# Mutating a nanobody against a cupin domain protein

The target was a cupin type-2 domain-containing protein from the Parcubacteria group.

Target sequence: MKYFRANQHDVIDNINFRNVVYTAKHIQIVFMSVPAGEEIGEEVHDKHDQTFVIVAGEAKVIIGAEKIPVHPGDLIVIPVGVYHNVKSLGPHDLKMYSFCSPPHHPPKTIHPTRESAVSFQEH

Starting nanobody, numbered sequentially rather than by an antibody scheme: EVQLVESGGGLVQAGGSLRLFCAASGFTFSGYHMAWLRQAPGKRREWVALITIDGRIYYADSVKDRFTISRDNAKNTVSLQMNSLKPEDTAIYFCARQGEGPKYLWGQGTQVTVSS

Folding the sequences together gives this model.
Amino acid sequence: MKYFRANQHDVIDNINFRNVVYTAKHIQIVFMSVPAGEEIGEEVHDKHDQTFVIVAGEAKVIIGAEKIPVHPGDLIVIPVGVYHNVKSLGPHDLKMYSFCSPPHHPPKTIHPTRESAVSFQEH
Amino acid sequence: EVQLVESGGGLVQAGGSLRLFCAASGFTFSGYHMAWLRQAPGKRREWVALITIDGRIYYADSVKDRFTISRDNAKNTVSLQMNSLKPEDTAIYFCARQGEGPKYLWGQGTQVTVSS
């Protein structure tokens, strides 16, 4: 593809927990949907920085010892080596997109639920 | 132009069965994940079933063991066999395409109504 272009409506329309929508040499774009009351799960990345952009829904980002409320329009960067989690507070599903810099997931990865993401990635 | 056209909806009694079909055109069908979504009145659109490019299949817990998704790459079709239907399965059902690119595309939908 010569370029990638998306609108916030494309992110809102995504209902998959994780959908890798674009993989370039130095960045990867992932659309995410986290049902109300659920979470991404605690993680830390050893090879990429991760940027989250909140499009819809209310969430709390847990970074180290801090609990940071985030809202539509917010952007947050999780550097390499930082433990974090994202909790969807509801009542609406959390819609967001992320950049993995550099790419992390296999291109075209799709996980309809958190459970499928955990099972597939771990084999 | 990409088109997804659903059919096979209708009115059915609880315990009955329906088969939904989706005809796809305007893209290389075998290169995309295909899904069924549904939306009941007053509810958010929810995922029902997904069949990936390489044939892996996932179901929502609420329909597991009752619904079967399949695809026919030669005919560019996706189907959803729905058995043991319940009133809570009443919804508009949408065929959806997913792959690289920003769009999660779905058709106009087909109404399924399950009477008690």

Binding was never measured; every structure and outcome here is a computer prediction.

## 1. H33Q and P102S

Pairing H33Q in CDR1 with P102S in CDR3 gave a large predicted loss. The binder's H33 had hydrogen-bonded to the backbone of target K108 and rested against I110, while its P102 had nestled among target F4, A6, D10 and F31. Both rings gave way to more flexible polar side chains, and the model could no longer place the nanobody reliably. Neither mutation could be blamed individually, and both were dropped.

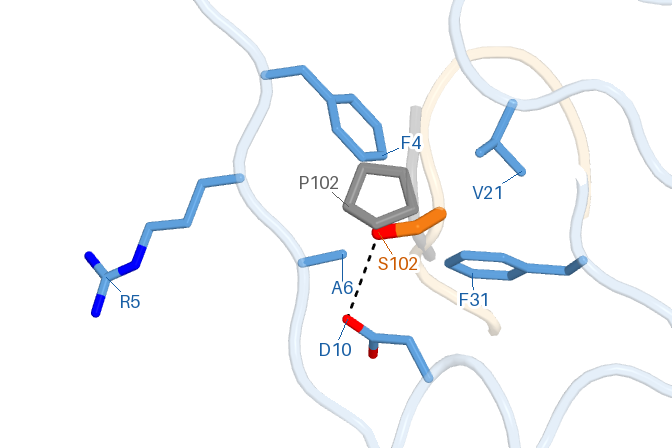
P102S near target F4, A6, D10 and F31, with the old side chain gray, the new one orange and target residues blue. These views use one predicted model apiece and draw its polar contacts as dashes; some don't hold up in repeat predictions, and the text doesn't count them.

## 2. G101T and Y104I

With G101T and Y104I, both in CDR3, the design was far superior by the score. The binder's G101 had shared a backbone hydrogen bond with target V21, which threonine only grazed. Its Y104 had lain against target D13, N14 and I15, whereas isoleucine just brushed the first two. Elsewhere, binder W47 lost contact with target I15, but binder E100 gained hydrogen bonds to target T23 and the K108 backbone.

The mutated residues' own contacts did not explain the gain, though removing the bulky tyrosine may have let the loop settle better. Both mutations were carried forward.

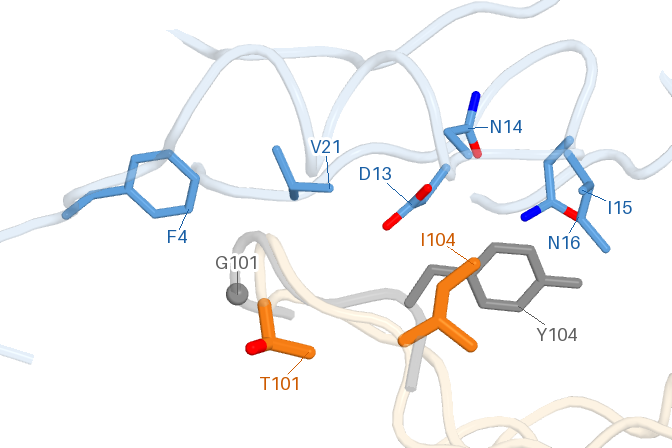
Y104I and G101T with target D13, N14, I15 and V21.

## 3. Y58W

Y58W, in CDR2, brought a predicted gain. Tyrosine had contacted target P112 and S116. Tryptophan kept both, reached T113 and F120, and hydrogen-bonded to E115, plausibly because its indole offers a broader face along with an NH donor.

The binder's framework W47 traded its contact with target T113 for packing against I15 and N16 and a hydrogen bond to the I15 backbone. Binder E100 lost its bond to the target K108 backbone. Carrying Y58W, G101T and Y104I, this became the best design so far.

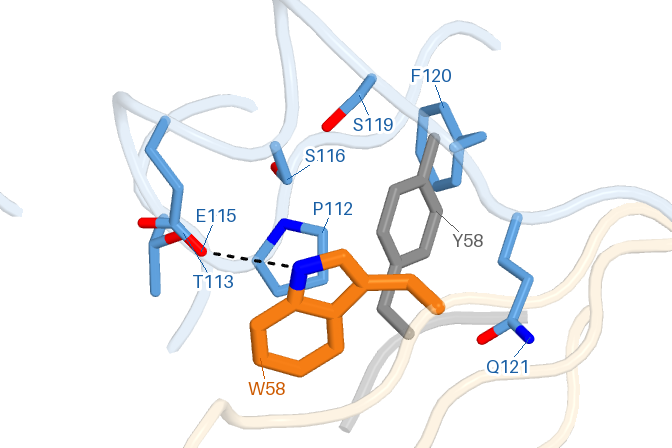
Y58W beside target P112, T113, E115, S116 and F120.

## 4. I57L and P102I

The combination of I57L in CDR2 and P102I in CDR3 was far inferior to the best design so far by the score. Either residue at binder position 57 only skimmed target F120. Isoleucine at 102 kept proline's partners and added target V21, but binder E100 lost V21 and binder G99 lost its backbone hydrogen bond to target N19. A bulkier, branched residue may have displaced the loop, although I57L could not be cleared. Neither was kept.

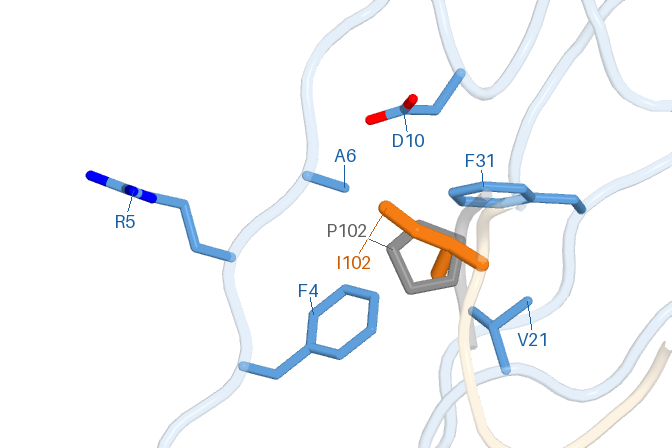
P102I among target F4, A6, D10, V21 and F31.

## 5. H33I

On its own, H33I produced a large predicted loss and was discarded. No dependable binding pose remained. Isoleucine is greasy enough to suit target I110, but it has neither histidine's flat ring nor a polar group for the target K108 backbone. That combination of shape and hydrogen bonding was probably what the site needed.

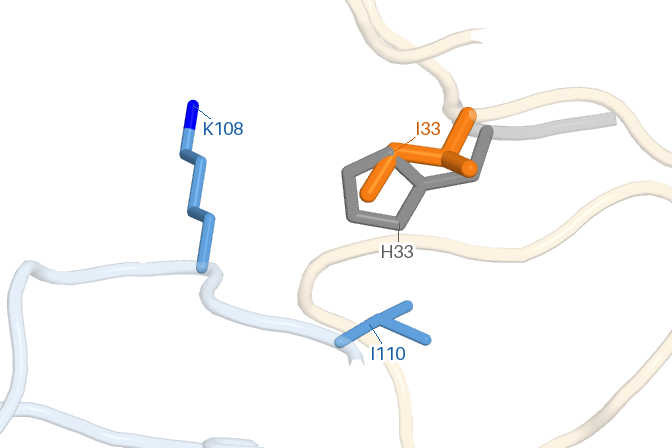
H33I next to target K108 and I110.

## 6. L50Y and G99I

A large predicted loss followed L50Y in CDR2 and G99I in CDR3. The binder's L50 had filled a hydrophobic patch formed by target I110, P112 and F120, and its G99 had hydrogen-bonded through the backbone to target N19. The mutant could not be positioned with confidence. Both mutations added bulk, so crowding at either site was plausible, and both were left behind.

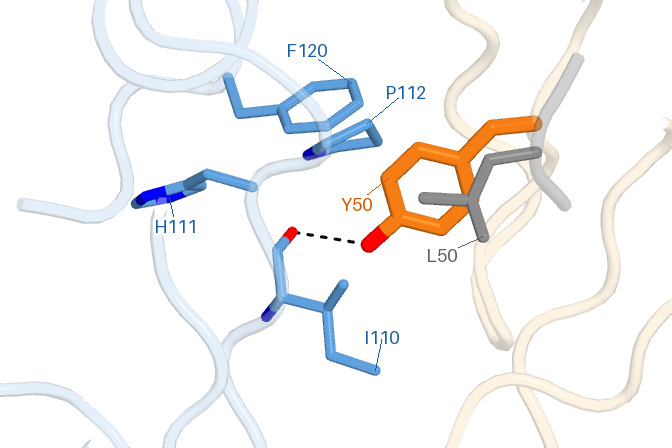
L50Y with target I110, H111, P112 and F120.

## 7. I57V

I57V left the score essentially unchanged. Like isoleucine, valine made only glancing contact with target F120, so removing one carbon at this CDR2 position apparently cost little. This tolerance hinted that P102I had been the more harmful half of design 4, although leucine was a different substitution. The binder kept I57.

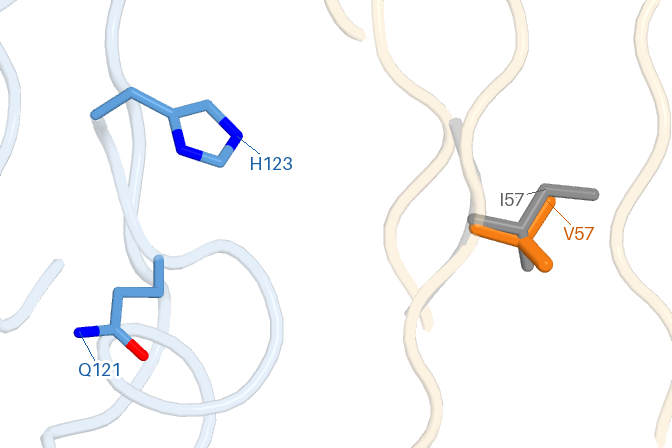
I57V near target Q121 and H123.

## 8. P102A

For P102A, the prediction was neither a gain nor a loss. Alanine gave up target F4 but still sat against A6, D10 and F31. Proline's rigid ring therefore seemed dispensable, provided the replacement was small and nonpolar. With no advantage to alanine, P102 stayed in the binder.

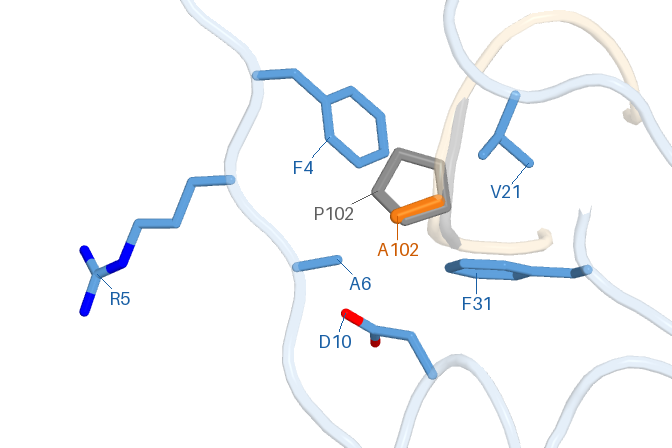
P102A facing target F4, A6, D10 and F31.

## 9. R56L and I104L

R56L in CDR2, together with I104L in CDR3, made the design far inferior by the score. In the best design so far, binder R56 lay against target F120 and formed a salt bridge with E122; the shorter, uncharged leucine held no lasting contact. At binder position 104, leucine met target I15 as isoleucine had by this stage, but binder W106 lost I15 and binder G99 lost its bond to target N19.

The missing salt bridge was one likely cause and a disturbed CDR3 another. Neither mutation was retained.

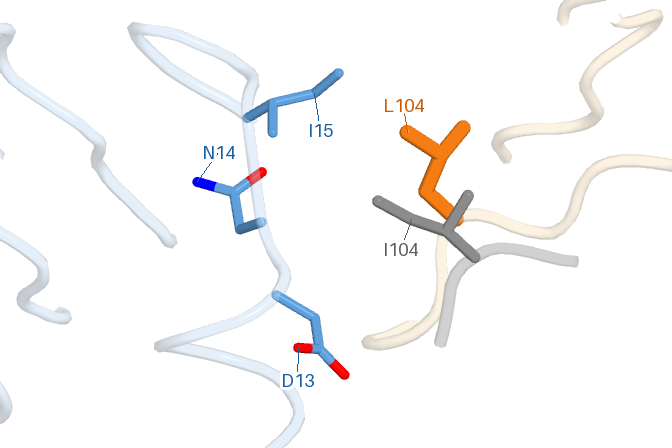
I104L alongside target D13, N14 and I15.

## 10. Y59F

By the score, Y59F was about level with the best design so far. Neither tyrosine nor phenylalanine at this CDR2 position touched the target consistently, so the hydroxyl presumably had no role at the interface. The binder retained Y59.

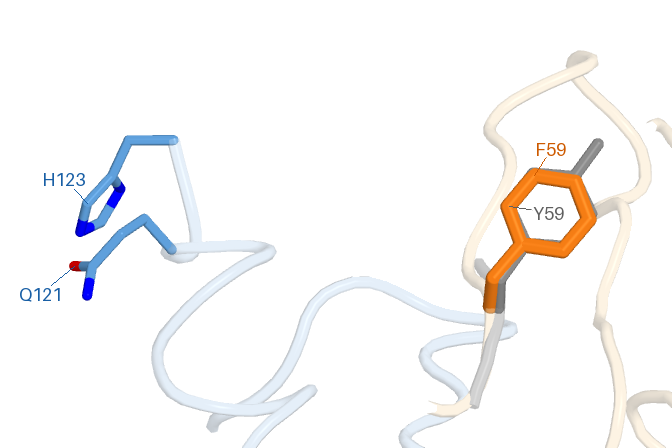
Y59F with target Q121 and H123.

## 11. I104T

The single mutation I104T resulted in a predicted loss. Isoleucine had packed against target I15, whereas threonine only brushed D13, and binder Q98 lost its hydrogen bond to target N16. Threonine shares isoleucine's branching but is smaller and polar, which suggested that this position benefited from a medium-sized hydrocarbon against target I15. Isoleucine was kept.

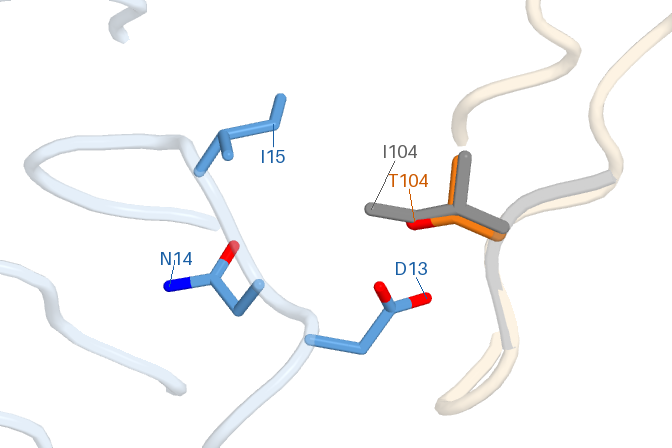
I104T beside target D13, N14 and I15.

## 12. H33Q and W58F

Introducing H33Q with W58F led to a large predicted loss. The model found no trustworthy arrangement of the complex, so no new contacts could be read. The mutations removed the histidine that held target K108 and I110, and the indole that bonded to target E115. All three designs replacing binder H33 had now lost their pose, suggesting that even polar glutamine was a poor substitute, though it was never tested alone. The pair was dropped.

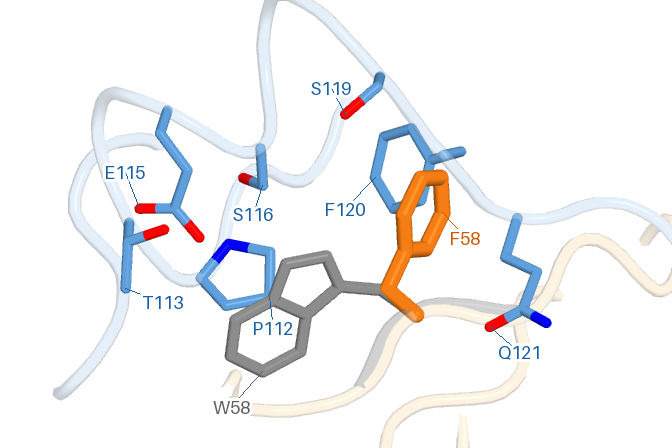
W58F laid onto the earlier design's pose, with target P112, T113, E115, S116 and F120.

## 13. W58F

Taken alone, W58F was far inferior by the score. Phenylalanine held target P112 and S116 but lost T113, F120 and the hydrogen bond to E115. Binder W47 returned to target T113, giving up I15 and N16. This largely reversed the changes of design 3, implying that a single aromatic ring could not match the indole's reach or its support of W47. The binder kept W58.

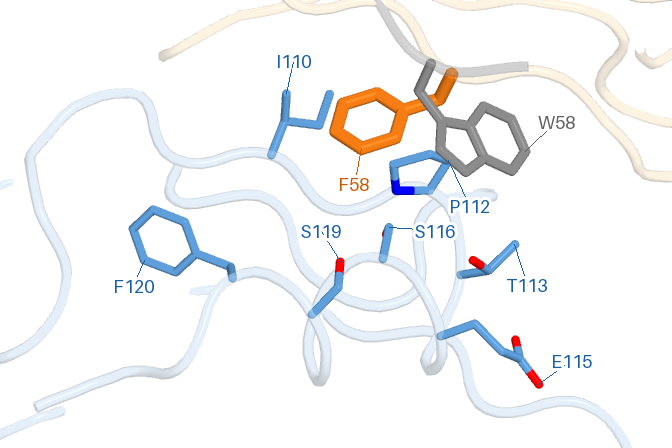
W58F near target P112, T113, E115, S116 and F120.

## 14. G99S

G99S came out as a large predicted loss. Serine preserved the backbone hydrogen bond to target N19, so the contacts offered no explanation. Glycine can adopt backbone angles that strain other residues, and CDR3 may have depended on this, which would also fit the result with G99I in design 6. Glycine stayed.

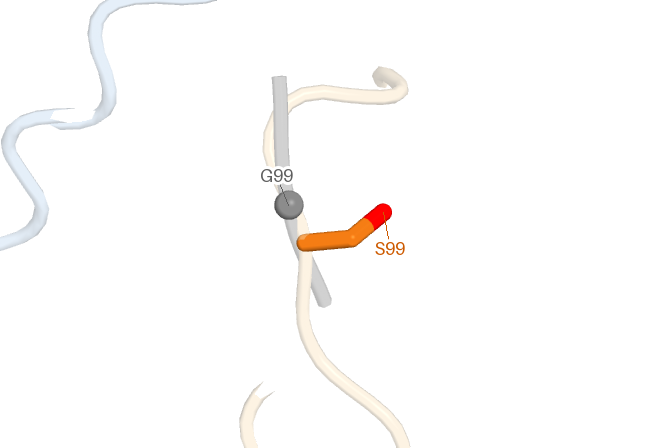
G99S, with no target residue close enough to be drawn.

## 15. T101L and P102V

The neighboring mutations T101L and P102V gave a design far inferior by the score. Threonine had lightly touched target N19 and V21, while leucine found no stable partner. Valine kept target F4, D10 and F31 and exchanged A6 for V21. Farther away, binder L37 lost target I15, W47 lost its bond to that residue's backbone, and L50 lost target I110.

As in design 4, a branched residue at binder position 102 may have shifted the interface, but T101L could have contributed. Both were set aside.

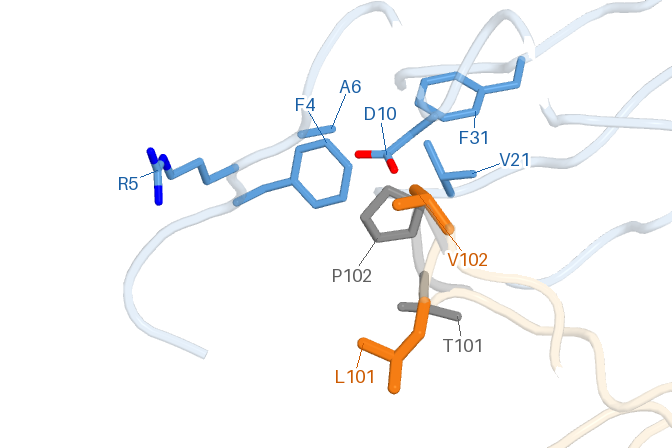
P102V and T101L with target F4, A6, D10, V21 and F31.

## 16. G31D and T101G

G31D in CDR1 plus the reversion T101G made no appreciable predicted difference. Binder position 31 had no persistent target contact before or after, and G101 restored its backbone hydrogen bond with target V21. Unless the two effects canceled, threonine was unnecessary, pointing to Y104I as the likelier source of the gain in design 2. The best design so far stood unchanged.

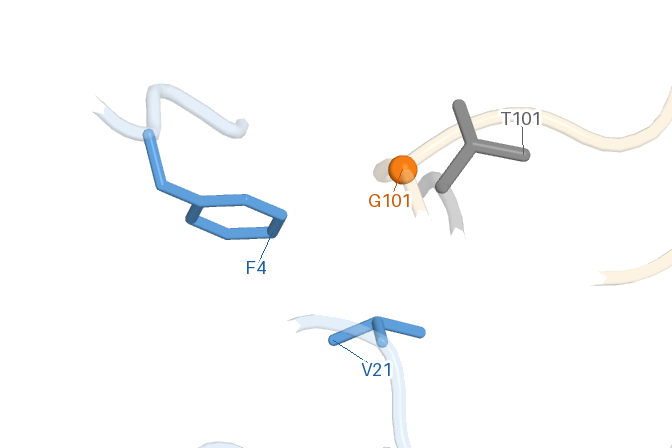
T101G next to target F4 and V21.

## 17. W58Y and T101G

Making the reversions W58Y and T101G together caused a large predicted loss. Binder G101 again bonded to target V21, but tyrosine at 58 reached only target P112 and S116. Binder W47 lost target N16 and its bond to the I15 backbone, and binder G99 lost target N19. Since T101G had been tolerated in design 16 and tyrosine behaved like phenylalanine in design 13, removing the indole was the probable cause. Neither reversion was kept.

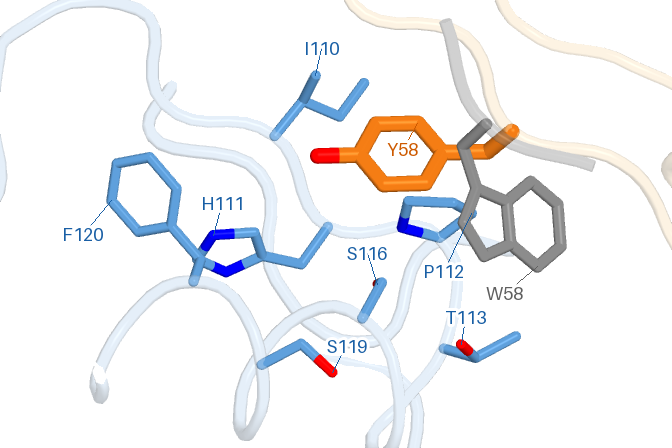
W58Y with target P112, T113, S116 and F120.

## The best design overall

Design 3, carrying Y58W, G101T and Y104I, finished best. It was far superior to the starting nanobody by the score, and its interface was predicted with confidence.

Final sequence: EVQLVESGGGLVQAGGSLRLFCAASGFTFSGYHMAWLRQAPGKRREWVALITIDGRIWYADSVKDRFTISRDNAKNTVSLQMNSLKPEDTAIYFCARQGETPKILWGQGTQVTVSS

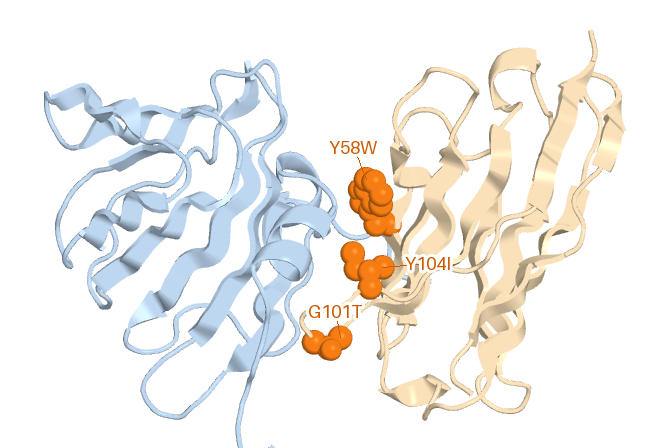
The whole final complex, with the target pale blue, the binder pale orange and the side chains that differ from the start as orange spheres.

## What the predictions favored for this target

Along the target's stretch from K108 to E122, the predictions favored two particular rings on the binder: histidine at 33, bonding to the K108 backbone, and tryptophan at 58, spanning P112 to F120 and bonding to E115. Binder L50 supplied hydrophobic packing and R56 a positive charge for target E122, although neither was mutated alone.

Around target I15, the favored arrangement was isoleucine at binder position 104, joined by framework L37, W47 and W106. The rest of CDR3 did best with glycine at 99, glycine or threonine at 101, and proline or alanine at 102 against target A6, D10 and F31. Salt bridges from binder K103 to target D10 and binder R44 to target D93 were present in the starting and final designs but went untested.

The predictions argued against replacing binder H33 or G99, shrinking W58 to a single ring, or putting a small polar residue at 104. Branched residues at 102 also looked unfavorable, though they appeared only in double mutants. Binder positions 31, 57 and 59, with little or no target contact, showed no predicted gain from the mutations tried.